# A nanobody against thioredoxin

The target is thioredoxin from the Bacteroidota/Chlorobiota group.

Target sequence: MKNFRDLKNSNTPLLVDFWADWCQPCKMMQPILKEVKHHFGDKVNIIKVNVDKNQVAAGRYMIQNIPTIMIFKNGNTVFKQAGVMQSASLINELNKHIL

Starting nanobody, numbered sequentially along the chain: QVQLQESGGGLVQAGGSLRLSCTASGRTSGLYIMGWFRQAPGKEREFVATVLWSDGSTDYADSVKGRFTISRDNAKNTVYLQMNSLKPEDTAVYYCAALVLVNRGTLVYRTYWGQGTQVTVSS

All structures and outcomes here are computed predictions, untested by experiment.

## The CDR3 backbone and its side chains

Round 1 makes p.Tyr109Ile + p.Arg110Lys in the binder's CDR3. Tyr109 rests against target Pro25 and forms a backbone hydrogen bond with target Ile66, while Arg110 touches and hydrogen-bonds to target Gln64. The result is predicted to be a much looser binder than the working design, which for now is the starting sequence. No reliable placement emerges. Isoleucine lacks the flat ring, and lysine keeps arginine's charge without its broad hydrogen-bonding group, so either could be responsible.

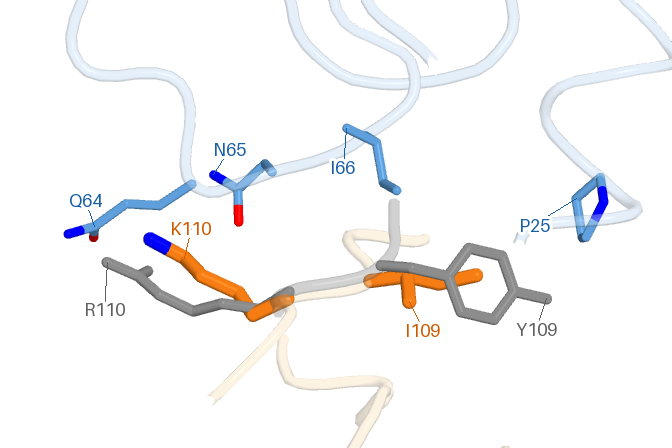
The p.Tyr109Ile + p.Arg110Lys variant is overlaid on the earlier pose, with old side chains gray, new ones orange and target Pro25, Gln64, Asn65 and Ile66 blue. Only one of the repeated predictions is pictured each time, with dashes for its possible hydrogen bonds; the text counts only contacts that most of the models share.

Round 2 makes p.Thr106Asp + p.Arg110Leu. Thr106 bonds backbone to backbone with target Val84, and Arg110 engages target Gln64. The pair is expected to lower affinity sharply, and the complex is again uncertain. Leucine's side chain cannot hydrogen-bond, and aspartate brings charge near a hydrophobic residue; both are plausible costs.

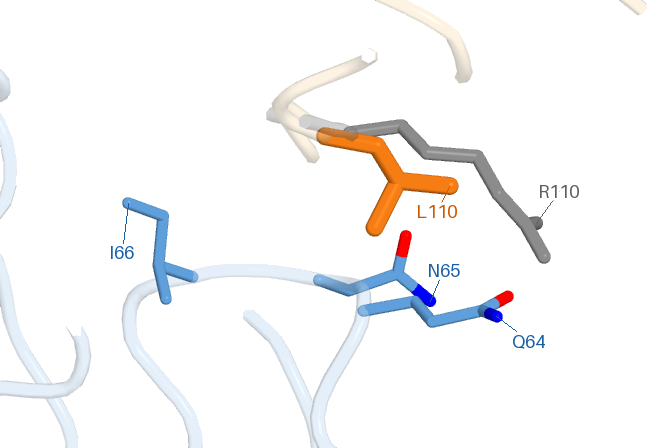
The p.Arg110Leu mutation is overlaid on the earlier pose near target Gln64, Asn65 and Ile66.

Round 3 makes p.Leu99Ile + p.Leu107Gly + p.Tyr109Phe. On the target, Leu99 touches Trp22, Cys23 and Ile66, Leu107 covers Met28 and Val84, and Tyr109 meets Pro25 and Ile66. Judged against the working design, the trio confers greatly diminished predicted binding, with no dependable pose. Glycine removes a hydrophobic side chain and loosens the loop, although the other mutations may contribute.

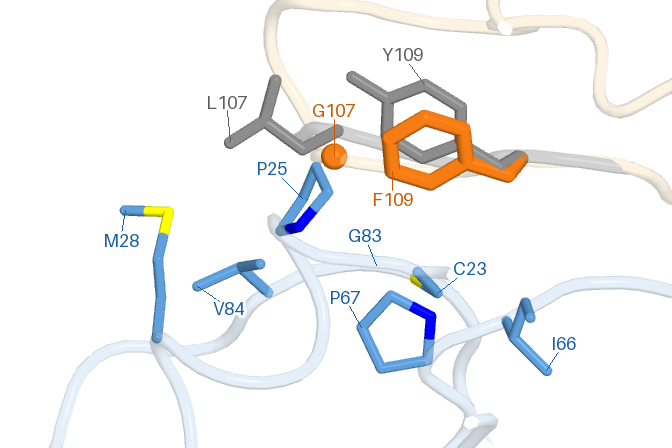
The mutations p.Tyr109Phe + p.Leu107Gly are overlaid on the earlier pose near target Pro25, Met28, Ile66 and Val84.

Round 4 makes p.Tyr32Phe + p.Leu99Phe + p.Tyr109His. Both tyrosines, the first in CDR1, touch target Pro25, and Leu99 sits against target Trp22, Cys23 and Ile66. Should the binder carry these mutations, its predicted affinity will fall steeply. Its position cannot be established. Phenylalanine may crowd the space at 99, and histidine offers proline a smaller, more polar ring.

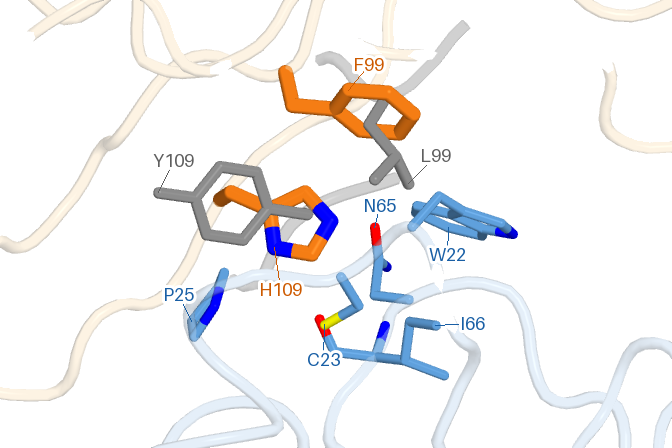
The mutations p.Tyr109His + p.Leu99Phe appear with target Trp22, Cys23, Pro25 and Ile66.

Round 5 makes p.Ile33Val + p.Val108Ile + p.Arg110Lys. Ile33 in CDR1 touches target Trp22, Val108 lies against target Asn65 and Ala82, and Arg110 bonds to target Gln64. This combination is modelled as a far looser binder than the working design, without a trustworthy placement. Even conservative substitutions can add up badly. Lys110 recurs from round 1, making it a suspect.

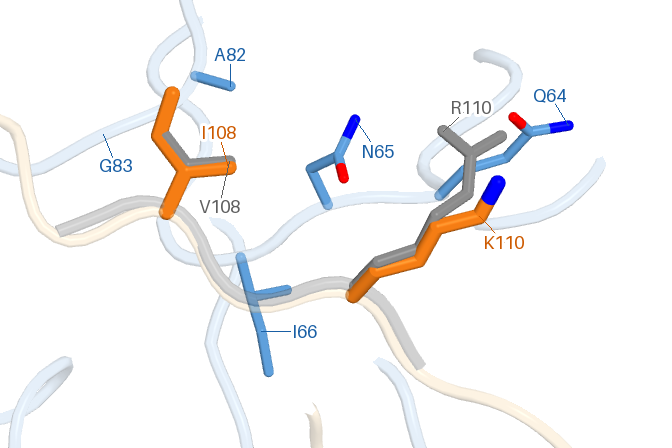
The mutations p.Val108Ile + p.Arg110Lys appear with target Gln64, Asn65 and Ala82.

## CDR1 and CDR2 at the rim

Round 6 makes p.Gly30Ser + p.Leu52Tyr, in CDR1 and CDR2 respectively. Neither original residue has a lasting contact with the target. The pair is expected to raise affinity and becomes the working design. Ser30 stays clear of the target, and Tyr52 only grazes target Gln24. Elsewhere, binder Leu107 gains target Pro25, while binder Arg45 loses its salt bridge to target Asp52. These contacts do not clearly explain the gain.

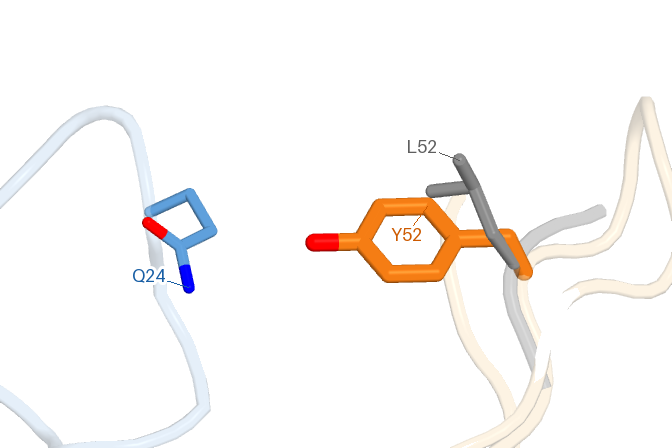
The p.Leu52Tyr mutation appears beside target Gln24.

## CDR3 across target Trp22, Ile66 and Val84

Round 7 makes p.Leu99Ile + p.Val108Ser. Leu99 contacts target Trp22, Cys23 and Ile66, and Val108 contacts target Asn65 and Ala82. Against the working design, the pair confers much weaker predicted binding, and no convincing complex forms. Isoleucine branches closer to the backbone than leucine and may fit poorly here; serine also makes a nonpolar contact polar.

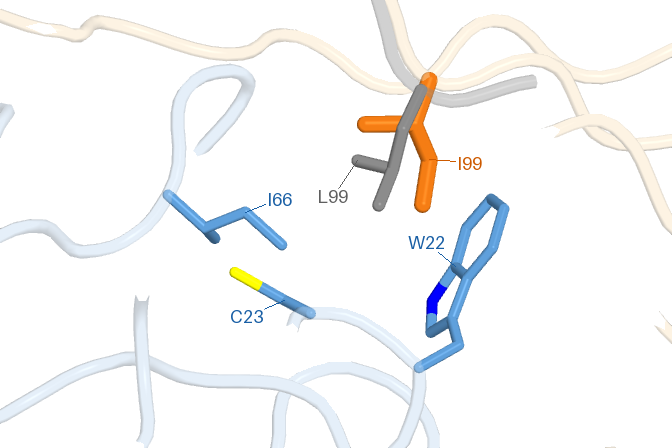
The p.Leu99Ile mutation is overlaid on the earlier pose near target Trp22, Cys23 and Ile66.

Round 8 makes p.Thr106Asn + p.Tyr109Phe + p.Thr111Pro. These residues form backbone hydrogen bonds with target Val84, Ile66 and Gln64 respectively; Tyr109 also touches target Pro25, and Thr111 target Ile66. With this trio, predicted affinity rises, and all three mutations join the working design. Asn106 keeps its bond and adds one to the backbone of target Ala82. Phe109 preserves tyrosine's contacts, suggesting the hydroxyl is dispensable. Pro111, which has no backbone NH, trades threonine's contacts for target Trp22. New contacts and a stiffer loop could each help.

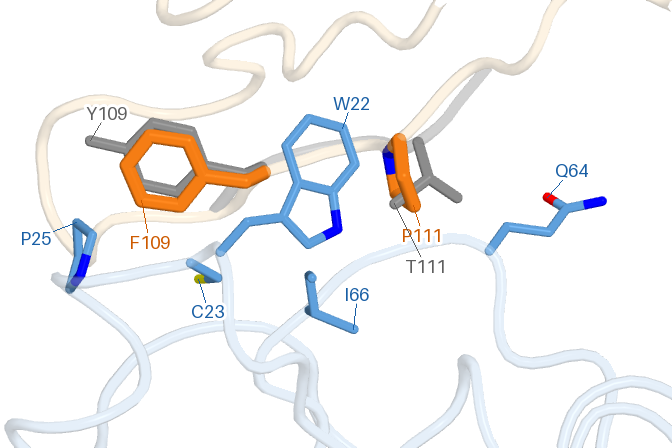
The mutations p.Tyr109Phe + p.Thr111Pro appear with target Trp22, Pro25, Gln64 and Ile66.

Round 9 makes p.Asn106Gly + p.Phe109Ile. Asn106 bonds to the backbones of target Ala82 and Val84, and Phe109 meets target Pro25 and Ile66. The variant is predicted to bind far more loosely than the working design. Gly106 disengages, while Ile109 keeps the ring's contacts and adds target Trp22 and Cys23. Binder Tyr32 loses target Pro25, and binder Ile33 and Ala97 lose target Trp22, as the framework gains contacts with target Lys53 and Gln55. The binder seems to shift, perhaps because flexible glycine releases the loop or isoleucine seats differently.

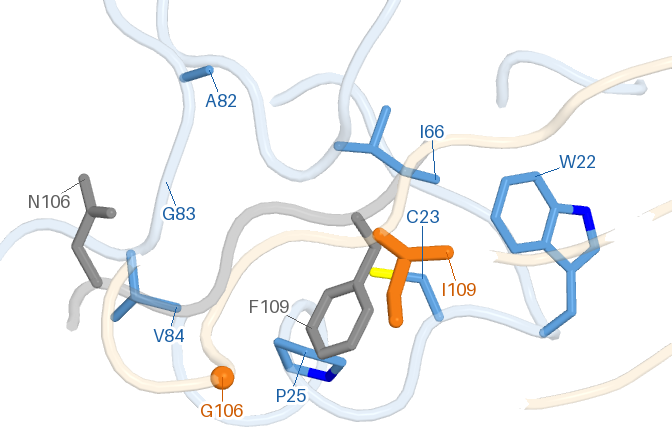
The mutations p.Phe109Ile + p.Asn106Gly appear with target Trp22, Pro25, Ile66, Ala82 and Val84.

## The patches at target Trp22 and Met28

Round 10 makes p.Ala97Met + p.Leu107Trp in CDR3. Ala97 touches target Trp22, and Leu107 touches target Met28 and Val84. The pair is expected to reduce affinity greatly. Both larger residues keep those partners, but binder Ile33 loses target Trp22 and binder Leu99 loses target Cys23. The extra bulk probably props neighboring residues away from the target.

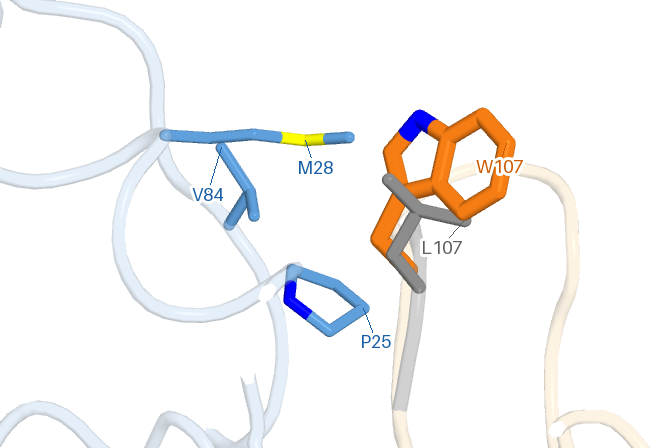
The p.Leu107Trp mutation appears with target Pro25, Met28 and Val84.

Round 11 makes p.Ile33Arg + p.Tyr52Trp. Ile33 lies against target Trp22, and Tyr52 brushes target Gln24. Compared with the working design, the pair confers diminished predicted binding. Arg33 still touches target Trp22 and now hydrogen-bonds to its backbone, while Trp52 remains marginal. Binder Pro111 loses target Trp22. The new bond may not repay the cost of fitting a long, charged side chain into a hydrophobic cluster.

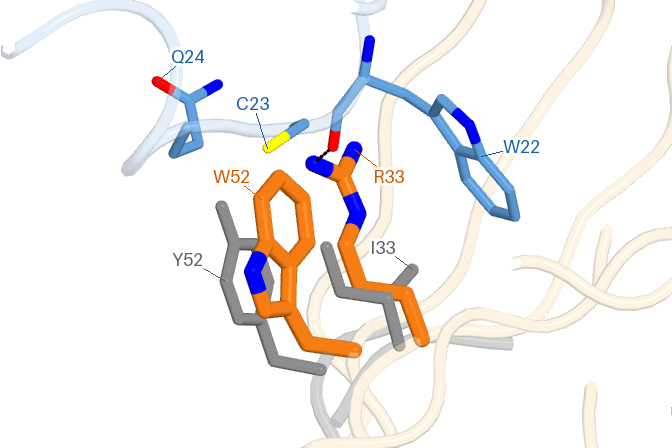
The mutations p.Ile33Arg + p.Tyr52Trp appear with target Trp22, Cys23 and Gln24.

## CDR3 along target Ile63 to Ile66 and Ala82 to Val84

Round 12 makes p.Val108Ala + p.Pro111Met. Val108 touches target Asn65 and Ala82, and Pro111 touches target Trp22. Should the binder carry both, its predicted affinity will rise, so they enter the working design. Met111 reaches target Val51, Ile63, Gln64 and Ile66 and restores the backbone bond to Gln64. Ala108 retains only target Ala82. Binder Asn106 gains target Gly83, framework Glu44 and Arg45 gain target Lys53 and Gln55, and binder Leu107 loses target Val84. Flexible methionine filling a hydrophobic recess is the likeliest explanation, though alanine may also let the loop settle closer.

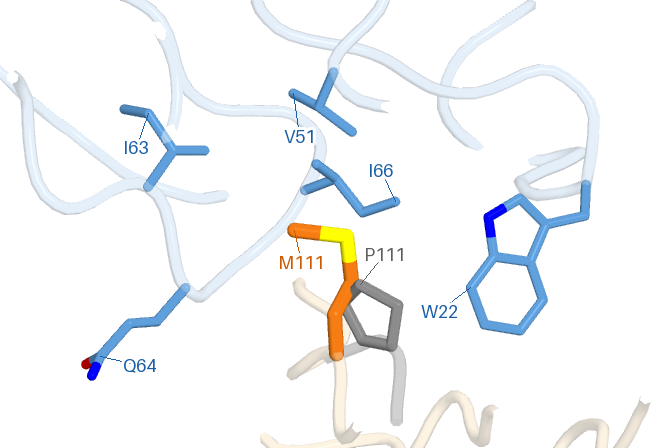
The p.Pro111Met mutation appears with target Trp22, Val51, Ile63, Gln64 and Ile66.

Round 13 makes p.Leu99Thr + p.Val102Pro. Leu99 still meets target Trp22, Cys23 and Ile66, whereas Val102 just skims target Asn65. The product is computed to be a much looser binder than the working design, with its placement unresolved. Threonine is shorter and more polar than leucine, and proline could distort CDR3.

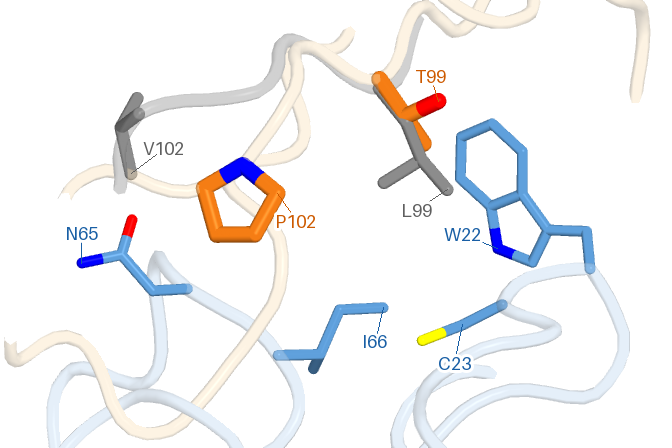
The mutations p.Leu99Thr + p.Val102Pro are overlaid on the earlier pose near target Trp22, Cys23, Asn65 and Ile66.

Round 14 makes p.Asn106Thr + p.Phe109Tyr, restoring the starting residues. Asn106 engages target Ala82, Gly83 and Val84, and Phe109 engages target Pro25 and Ile66. The pair is expected to leave affinity about intact, and the working design stays as it is. Thr106 loses only the bond to target Ala82, and Tyr109 matches phenylalanine's contacts. That bond and the ring's hydroxyl therefore seem to matter little here, unless their effects cancel.

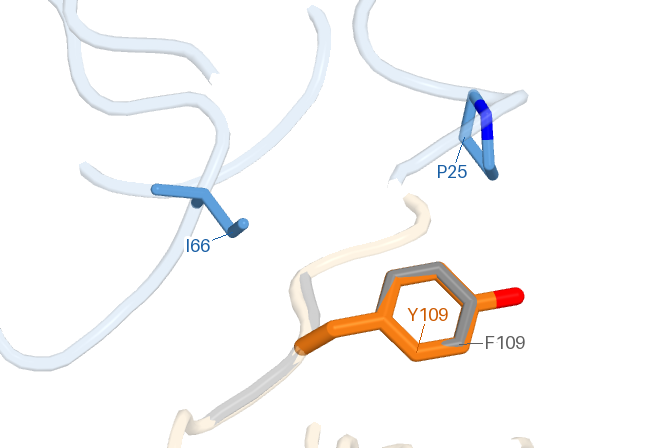
The p.Phe109Tyr mutation appears with target Pro25 and Ile66.

Round 15 makes p.Tyr52Asp + p.Asn106Phe + p.Arg110Thr. Tyr52 grazes target Gln24, Asn106 follows target Ala82 to Val84, and Arg110 lies along target Gln64 and Asn65. Judged against the working design, the trio confers weaker predicted binding. Asp52 on the binder finds no stable partner. Phe106 keeps target Gly83 and Val84 but loses the Ala82 bond, and Thr110 retains only a hydrogen bond to target Asn65. Since giving up the Ala82 bond appeared harmless in round 14, phenylalanine's bulk or the other two mutations are likelier causes.

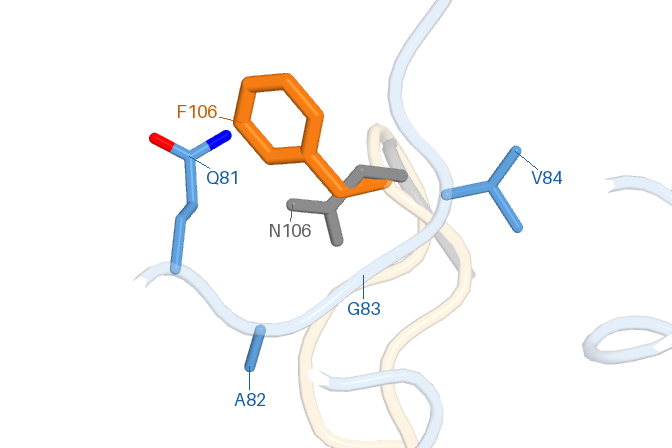
The p.Asn106Phe mutation appears with target Gln81, Ala82, Gly83 and Val84.

Round 16 makes p.Asn106Phe + p.Leu107Arg + p.Ala108Phe. On the target, Asn106 meets Ala82 to Val84, Leu107 touches Pro25 and Met28, and Ala108 touches Ala82. With these mutations, predicted affinity falls. Phe106 keeps only its backbone bond to target Val84, Arg107 exchanges target Pro25 for Val84, and Phe108 spreads over target Asn65, Ala82 and Gly83. Binder Arg110 regains its hydrogen bond to target Gln64. The added contacts may be outweighed by crowding, or by placing a charge on a nonpolar patch.

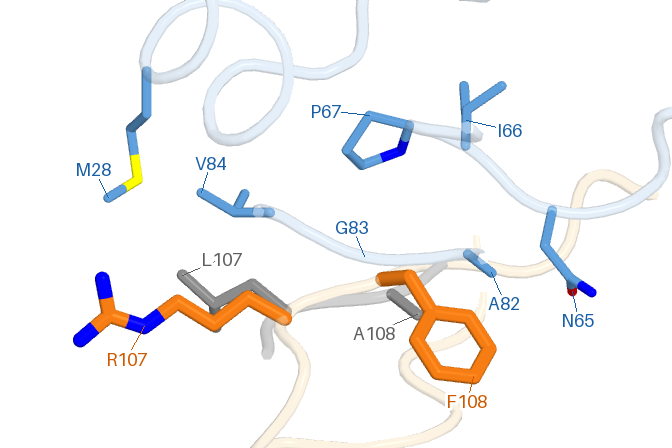
The mutations p.Leu107Arg + p.Ala108Phe appear with target Met28, Asn65, Ala82, Gly83 and Val84.

Round 17 makes p.Leu99Ile + p.Arg110Ile. Leu99 contacts target Trp22, Cys23 and Ile66, and Arg110 contacts target Gln64 and Asn65. This variant is predicted to be a far looser binder than the working design, and its pose is indeterminate. Isoleucine may have the wrong shape at 99 and be too short and nonpolar at 110.

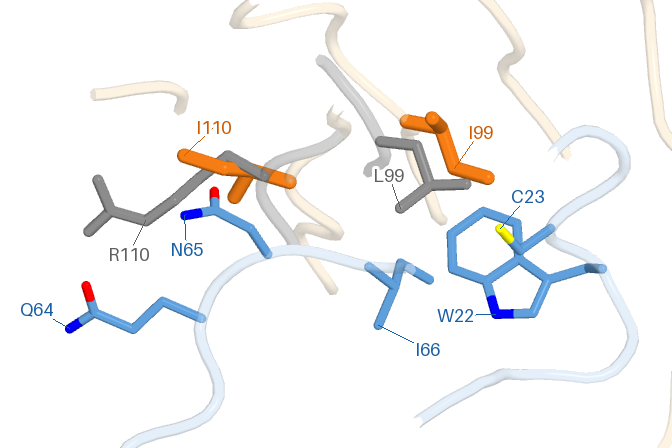
The mutations p.Leu99Ile + p.Arg110Ile are overlaid on the earlier pose near target Trp22, Cys23, Gln64, Asn65 and Ile66.

## The whole interface

The best design comes from round 12 and differs from the start by p.Gly30Ser + p.Leu52Tyr + p.Thr106Asn + p.Val108Ala + p.Tyr109Phe + p.Thr111Met. It is predicted to bind far better than the start, with a confidently modelled interface.

Final sequence: QVQLQESGGGLVQAGGSLRLSCTASGRTSSLYIMGWFRQAPGKEREFVATVYWSDGSTDYADSVKGRFTISRDNAKNTVYLQMNSLKPEDTAVYYCAALVLVNRGNLAFRMYWGQGTQVTVSS

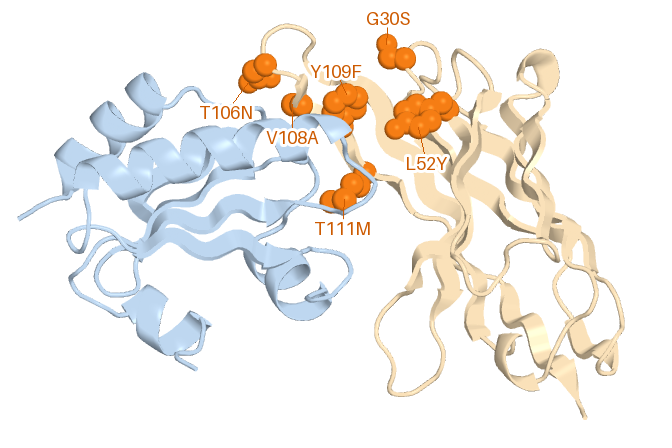
The final complex shows the target in pale blue, the binder in pale orange and side chains that differ from the start as orange spheres.

The predictions favor a binder that surrounds target Trp22, here with Ile33, Phe37, Thr50, Ala97, Leu99 and Trp113. They also favor CDR3 backbone hydrogen bonds from positions 106, 109 and 111 to target Val84, Ile66 and Gln64. At the edge, framework Gln39, Glu44 and Arg45 meet target Asp52, Lys53 and Gln55, with the Arg45 salt bridge present in the final model.

Within CDR3, the preferred side chains are leucine at 99, asparagine or threonine at 106, leucine at 107 against target Pro25 and Met28, and a small nonpolar residue at 108. Position 109 suits phenylalanine or tyrosine over target Pro25, 110 suits arginine along target Gln64 and Asn65, and 111 suits methionine reaching toward target Val51 and Ile63.

The predictions argue against replacing binder Leu99 or Arg110, placing glycine at 106 or 107, adding bulk at 97 or from 106 to 108, and putting charge at 33 or 107. Every mutation was tested alongside others, so these preferences are inferences, firmest where the pattern repeats, as it does at 99 and 110.